Q: How does a nanobody grip a surface where aromatic and aliphatic side chains lie among acidic and basic ones? Covering the greasy groups can pay, but burying a charge without a partner costs. That is the problem at this site on the EXLDI protein from Mycobacteriales.

The target sequence is: MPNKTIYVADEDLPVLERAQQVAGGTISGAIIAALRDYVRAADYRDAGYEEVVVRDGPDGVRRKRFFGRPLADETEFDDETGNATERAIYEGRTGRIVLAVHHVDWEKFPIRRDRKPTGNWFKDLTGISSVRSLFTADLPDWGDYEVHVVDTVDELKDLVPQRLLERAIAAVRPDIEDLDV

The starting nanobody, numbered sequentially along its chain, is: QVQLQESGGGLVQAGGSLRLSCTTSGFTSYPSIISWFRQAPGEEREFVGAIKGPGGYTDYADSVKGRFTISRDNAKNTFYLQMNSLKTEDTAVYYCAKEEMIFFYRTRKLYIYWGQGTQVTVSS

A model of the two together, with the target as the first chain:
Amino acid sequence: MPNKTIYVADEDLPVLERAQQVAGGTISGAIIAALRDYVRAADYRDAGYEEVVVRDGPDGVRRKRFFGRPLADETEFDDETGNATERAIYEGRTGRIVLAVHHVDWEKFPIRRDRKPTGNWFKDLTGISSVRSLFTADLPDWGDYEVHVVDTVDELKDLVPQRLLERAIAAVRPDIEDLDV
Amino acid sequence: QVQLQESGGGLVQAGGSLRLSCTTSGFTSYPSIISWFRQAPGEEREFVGAIKGPGGYTDYADSVKGRFTISRDNAKNTFYLQMNSLKTEDTAVYYCAKEEMIFFYRTRKLYIYWGQGTQVTVSS
């Protein structure tokens, strides 16, 4: 069994010690575990797969994680109610298909009486008639989330609109013609 | 870029009426909420009322309920604040605000846009 030696600067030593604590073993074991994870993630990125986290359940509190690549997505609006259905289709690293669904419930979107403009340094520079603010931290959950796992994209035919299905099929099996040039 | 433009402010006698307009431009995401706020000199900005689109659900501050009405003209992307039975304490700068939620398949974002305001002065 070959020994390998690495240089560790004094400022980096706490990282190795912490990694050993997290791994619950030796420093060598922690290093190999981290390298295996790094190489696995890099191999998936080279193949076009990324870590994807999706939400599931009535409040979306359950999260599911996999390595996947996006195939297609679509948002469908209901003009009468203001509700929306968001669908995203992924191919996982095993070839299985993941459908993430979010049912946006417009009735749950609150009217906030306490809205105030935030300081916007762009407004001071431009003198424009409106100020945009971005709020992401306090968004409530707006309806139900679903996650479906199927073996093939064709199994989604009763779960998604036909146009979204066709886009996902094309993304799984692109029709590529080699040009003889 | 969404831009909001208020108009219709001015001087009016107590007991009179005034109609403010808020016209939106740029990309309009659905769904959204249009709100009216007001601010008198030396006071904090306060909620006046709001309308959700679609569905037309409205909400009003107690101080204006029954006197003020919010409505929309979808064809013109314009929202109105009809102010009746005006009182001197209604004197303020009135602001239109638009809240819209932008949906992404992995994230959601809330944007809030504000107009520059229009002055309403109610004289006795």

A: At the start, the binder's CDR1 and CDR2 meet the target around W106, its framework lies against target R113 to P117, and its CDR3 reaches target F77, F135 and W142. All structures and binding effects here are computed, reflecting a prediction model's judgment of the interface rather than any measurement.

Q: What does P31L/I33L/F103P do in the first trial?

A: Predicted binding is reduced, so the start remains the current lead. Binder P31 and I33 rest on target W106, I33 also meets target F109 and I111, and F103 covers target F77, E86 and V104. The variant cannot be placed reliably, and no single change can be blamed.

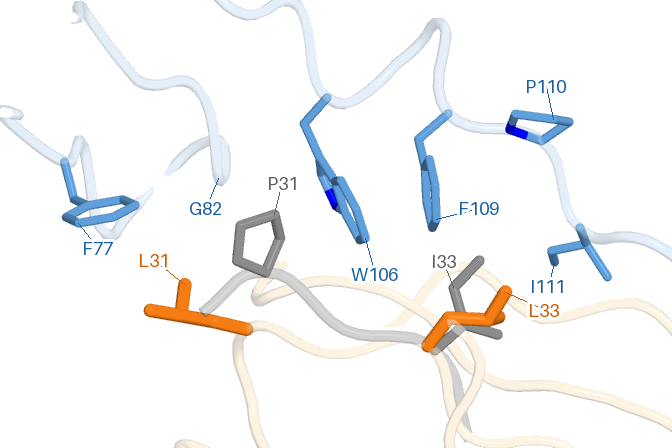
I33L and P31L are overlaid on the earlier pose near target W106, F109 and I111, with old side chains gray, new ones orange and target residues blue. Each close-up shows one of several predicted models, with close polar atoms joined by dashes; a bond that most other predictions lack is treated as absent in the text.

Q: How about Y30G/S32Y/F104G?

A: It comes out ahead in the prediction and becomes the current lead. Binder position 30 gives up a hydrogen bond to the backbone of target D79, while positions 32 and 104 only graze the target before and after. Binder F103 gains target A84, perhaps because a neighboring glycine lets the loop settle differently.

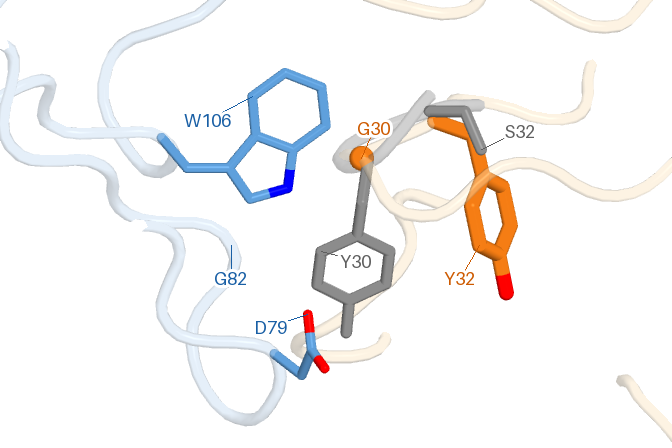
Y30G and S32Y appear beside target D79, G82 and W106.

Q: And Y32E/K52Y?

A: The calculation strongly disfavors it. Binder K52 hydrogen-bonds to the backbone of target W106, E107 and F109, whereas Y32 hardly makes contact. Tyrosine probably cannot replace an ammonium group serving several carbonyls, though the variant has no dependable pose to confirm this.

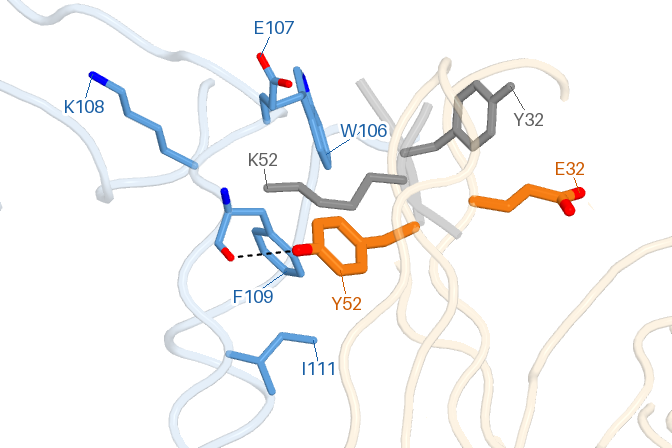
K52Y and Y32E are shown with target W106, E107, F109 and I111.

Q: What happens with E99D/R108M?

A: It is inferior by the score. Binder D99 keeps the salt bridge to target R115 but loses the packing against it. M108 trades polar bonds to target E86 and H102 for contact with target F109 and a backbone bond to A137. Binder F37, Y57 and F103 also lose contacts, so the cost may be distributed.

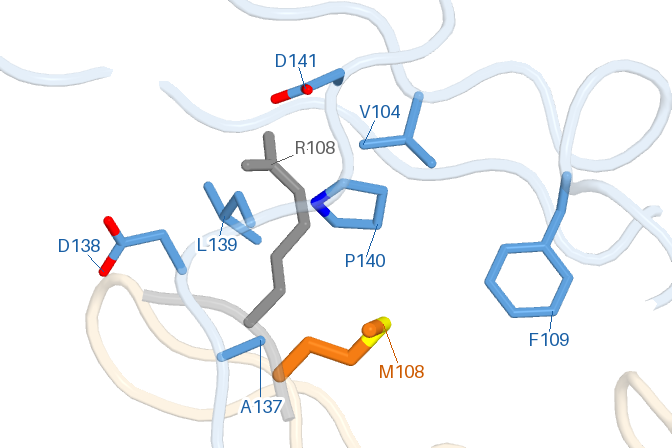
R108M is drawn among target F109, A137 and L139.

Q: Where does G53W/F103N land?

A: Predicted binding is about unchanged, and the current lead stays. Binder position 53 loses a backbone hydrogen bond to target W106. N103 merely brushes target F77, where phenylalanine covers a patch including T75, F77 and V104. The contacts do not explain why this costs so little.

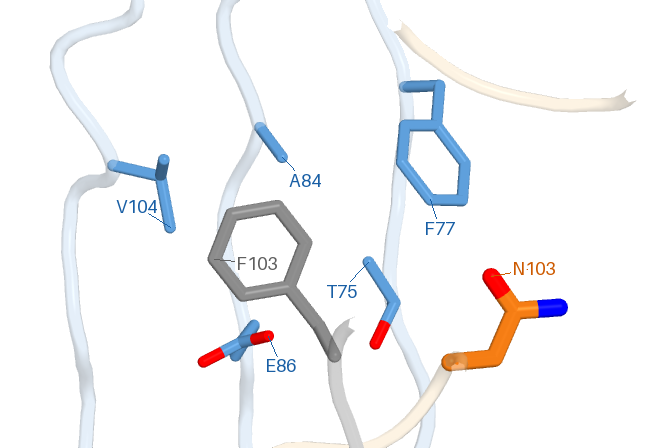
F103N is seen against target T75, F77, E86 and V104.

Q: What about F103M/K109L?

A: It comes out roughly level in the prediction and is not kept. The pose shifts, binder M103 retains only target V104, and position 109 stays marginal. Again, the ring at 103 seems dispensable in this background.

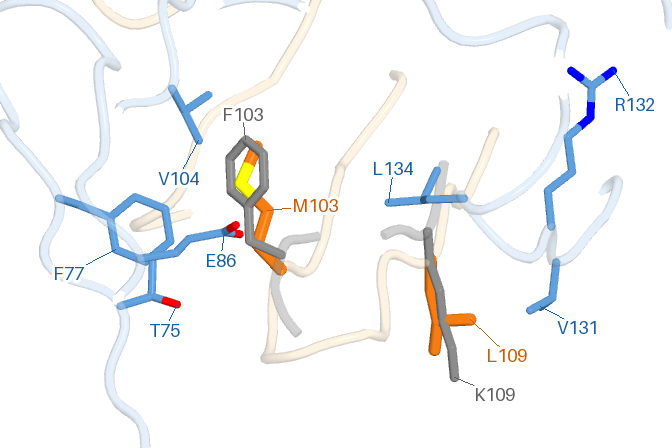
F103M and K109L appear with target F77, V104 and L134.

Q: How does D59W/Y111T fare?

A: Predicted binding is sharply reduced. Binder D59 forms a salt bridge with target R113, while Y111 only skims target L134. Replacing the charge partner with a bulky ring is the likelier cause, but no trustworthy pose emerges.

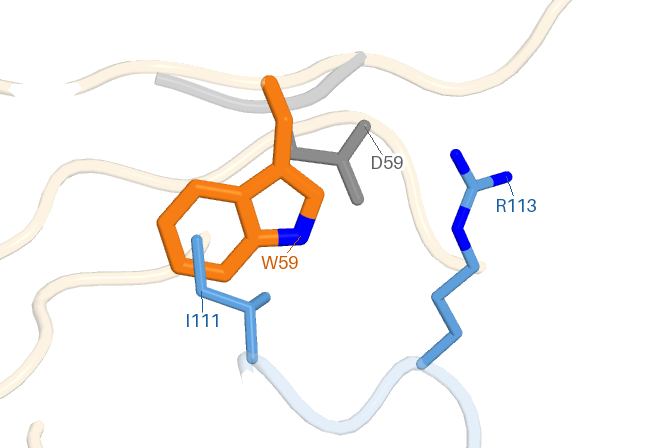
D59W is laid onto the earlier pose beside target I111 and R113.

Q: And P31W/D59F?

A: It falls far behind in the prediction. The acid that pairs with target R113 is gone again, and a large indole replaces the compact proline against target F77 and W106. Either could matter, and the variant's placement is uncertain.

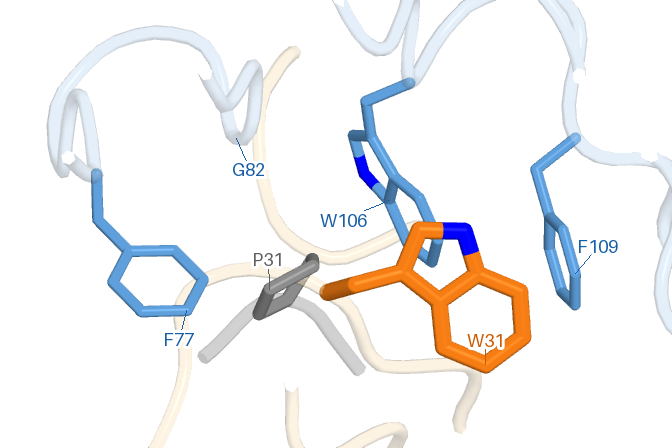
P31W is superimposed on the earlier pose near target F77, G82 and W106.

Q: What comes of P31I/P54Y/K109Q?

A: It is predicted to impair binding. Binder P54 nestles against the target loop from D79 to G82, where tyrosine finds no lasting contact. I31 keeps target W106 but loses F77. Although Q109 gains target S133, the pose shifts, suggesting that the prolines help seat the binder.

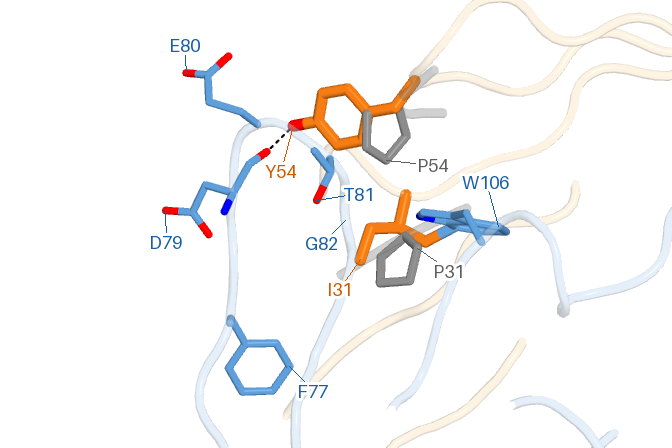
P54Y and P31I are shown with target F77, D79 to G82, and W106.

Q: What is the call on G53A/Y57R?

A: Predicted binding is greatly improved, making this the current lead. Binder A53 loses the backbone bond to target W106, and R57 only grazes target E107 and I111, where tyrosine lay against I111. Nearby, binder P31, P54 and D59 gain packing on target G82, W106 and I111, respectively. Better seating and attraction between arginine and glutamate may contribute, but neither change is isolated.

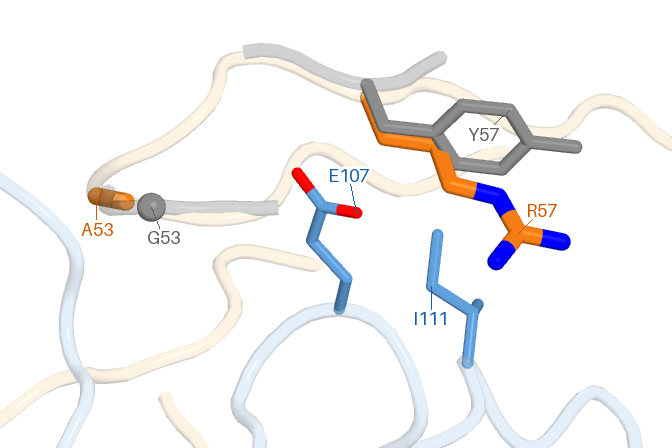
Y57R and G53A are drawn near target E107 and I111.

Q: How does K52V/L110V compare?

A: It is far inferior by the score. Binder V52 still touches target I111, but its side chain cannot hydrogen-bond to the backbone of target W106 and F109. Binder R57 takes up those bonds and V110 gains target L139, yet I33 loses target W106 and I111. The substitute arrangement apparently fits less well.

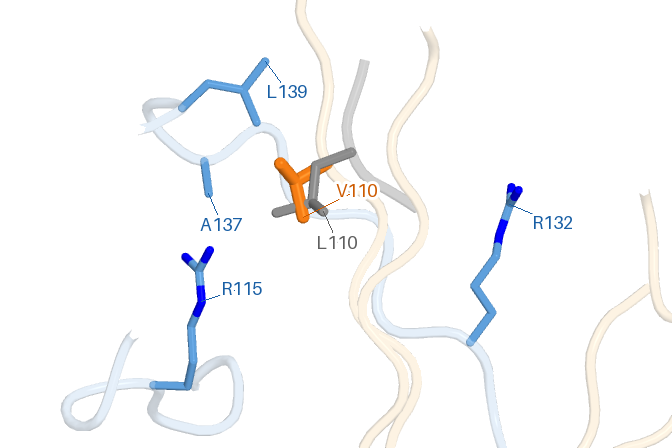
L110V appears among target R115, A137 and L139.

Q: What does F103I/Y105F/R108N give?

A: The calculation disfavors it. Without the hydroxyl, binder position 105 loses its bond to the backbone of target R55 and its contacts with V54 and Y145. I103 loses target T75, N108 loses target E86 and H102, and binder R106 parts from target D73. Any of these may contribute.

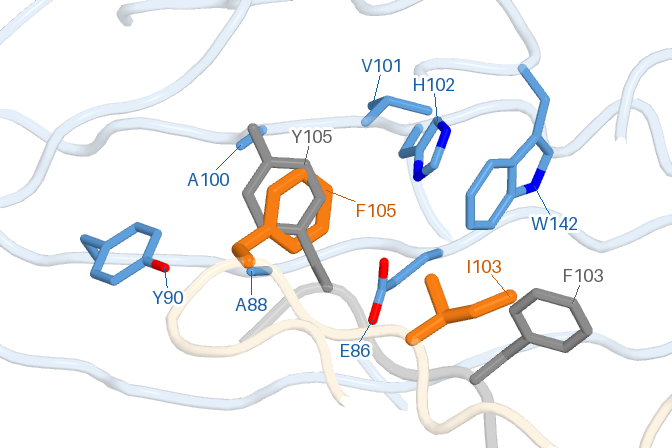
Y105F and F103I are seen with target E86, A88, H102 and W142.

Q: And K52S/Y105I/Y111N?

A: Predicted binding is much reduced. Binder S52, probably too short, loses the bonds to the target backbone, and I105 retains only target E86, A88 and A100. Position 111 has little contact either way. The pose shifts, and framework packing on target I111, R115 and P117 is lost.

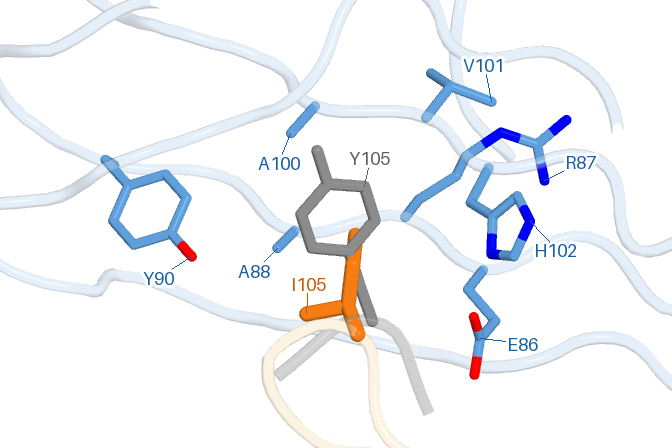
Y105I is shown against target E86, A88, A100 and H102.

Q: What about A53Y/R108P?

A: The calculation favors it, and it becomes the current lead. Binder position 53 still just brushes target W106. P108 keeps target L139 while giving up the salt bridge to E86 and the hydrogen bond to H102. These contacts do not explain the gain, although proline might stiffen CDR3 in a useful shape.

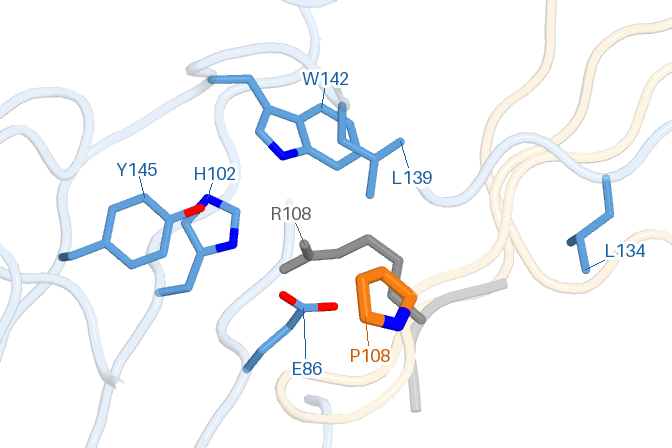
R108P is drawn with target E86, H102 and L139.

Q: How does P31M/I112Q turn out?

A: It comes out behind in the prediction. Binder M31 keeps proline's partners, but Q112 loses isoleucine's packing on target R115 and F135 and its backbone bond to S133. Binder L110 also loses its backbone bond to target F135. A nonpolar, beta-branched residue at 112 plausibly supports this strand pairing.

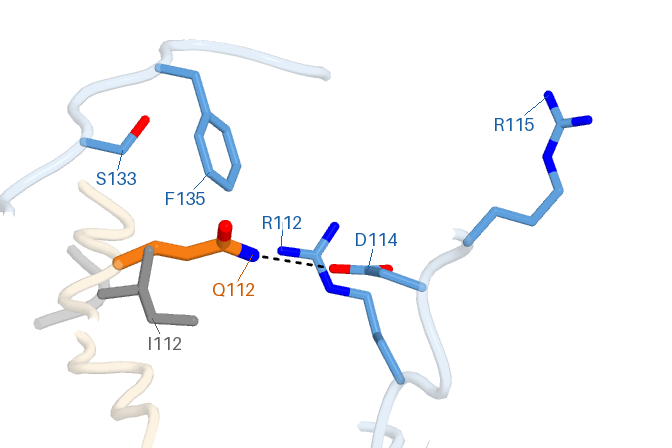
I112Q appears beside target R112, R115, S133 and F135.

Q: What happens with Y105F/L110R/Y111T?

A: It is predicted to impair binding severely. Binder F105 again lacks the bond to target R55. R110 loses target F135 and brings positive charge near target R112 and R115, probably causing repulsion. T111 gives up the contacts that tyrosine now makes with target R132 and L134, and the pose shifts.

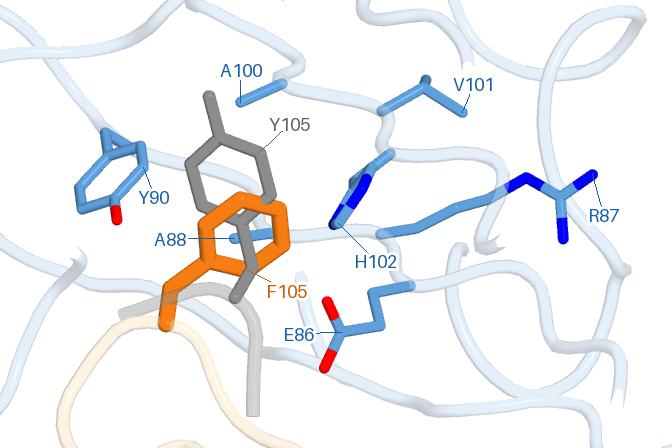
Y105F is seen among target E86, A88, A100 and H102.

Q: And P31L/F103R/Y105V?

A: The calculation heavily disfavors it. Binder L31 preserves its contacts, but R103 keeps only target F77, and V105 leaves tyrosine's site to touch target D73. Binder R106 loses its salt bridge to that aspartate. Removing both rings probably unseats this part of CDR3.

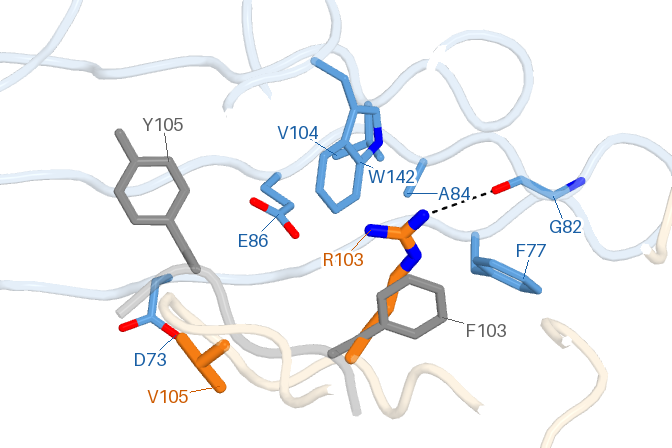
Y105V and F103R are shown near target D73, F77 and E86, with the old binder laid onto the new pose.

Q: Which design is best overall?

A: The one carrying Y30G/S32Y/G53Y/Y57R/F104G/R108P relative to the start. Its predicted binding is far better, and its interface is confidently modelled.

Its sequence is: QVQLQESGGGLVQAGGSLRLSCTTSGFTSGPYIISWFRQAPGEEREFVGAIKYPGGRTDYADSVKGRFTISRDNAKNTFYLQMNSLKTEDTAVYYCAKEEMIFGYRTPKLYIYWGQGTQVTVSS

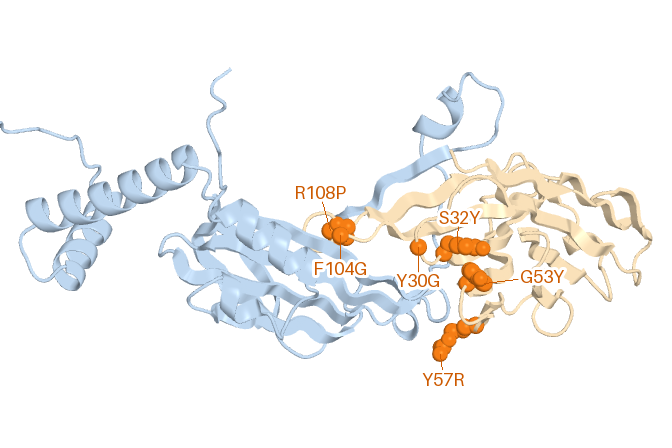
The whole final complex shows the target in pale blue and the binder in pale orange, with side chains that differ from the start as orange spheres.

Q: What does this target want from a binder?

A: Because the changes come in groups, preferences at single positions are inferences. Around target W106, the predictions favor compact prolines at binder 31 and 54, nonpolar I33, and K52 reaching the target backbone. They favor matched charges, with binder R57, D59, E99 and R106 facing target E107, R113, R115 and D73, respectively.

In CDR3, they favor tyrosine at 105 for its ring and hydroxyl, and hydrophobic L110, Y111 and I112 along target R132 to F135. Glycine at 104 and proline at 108 are compatible, and binder positions 53 and 103 tolerate some variety. The predictions argue against replacing K52 or Y105, putting aromatic bulk at 59, adding positive charge at 110, or making 112 polar.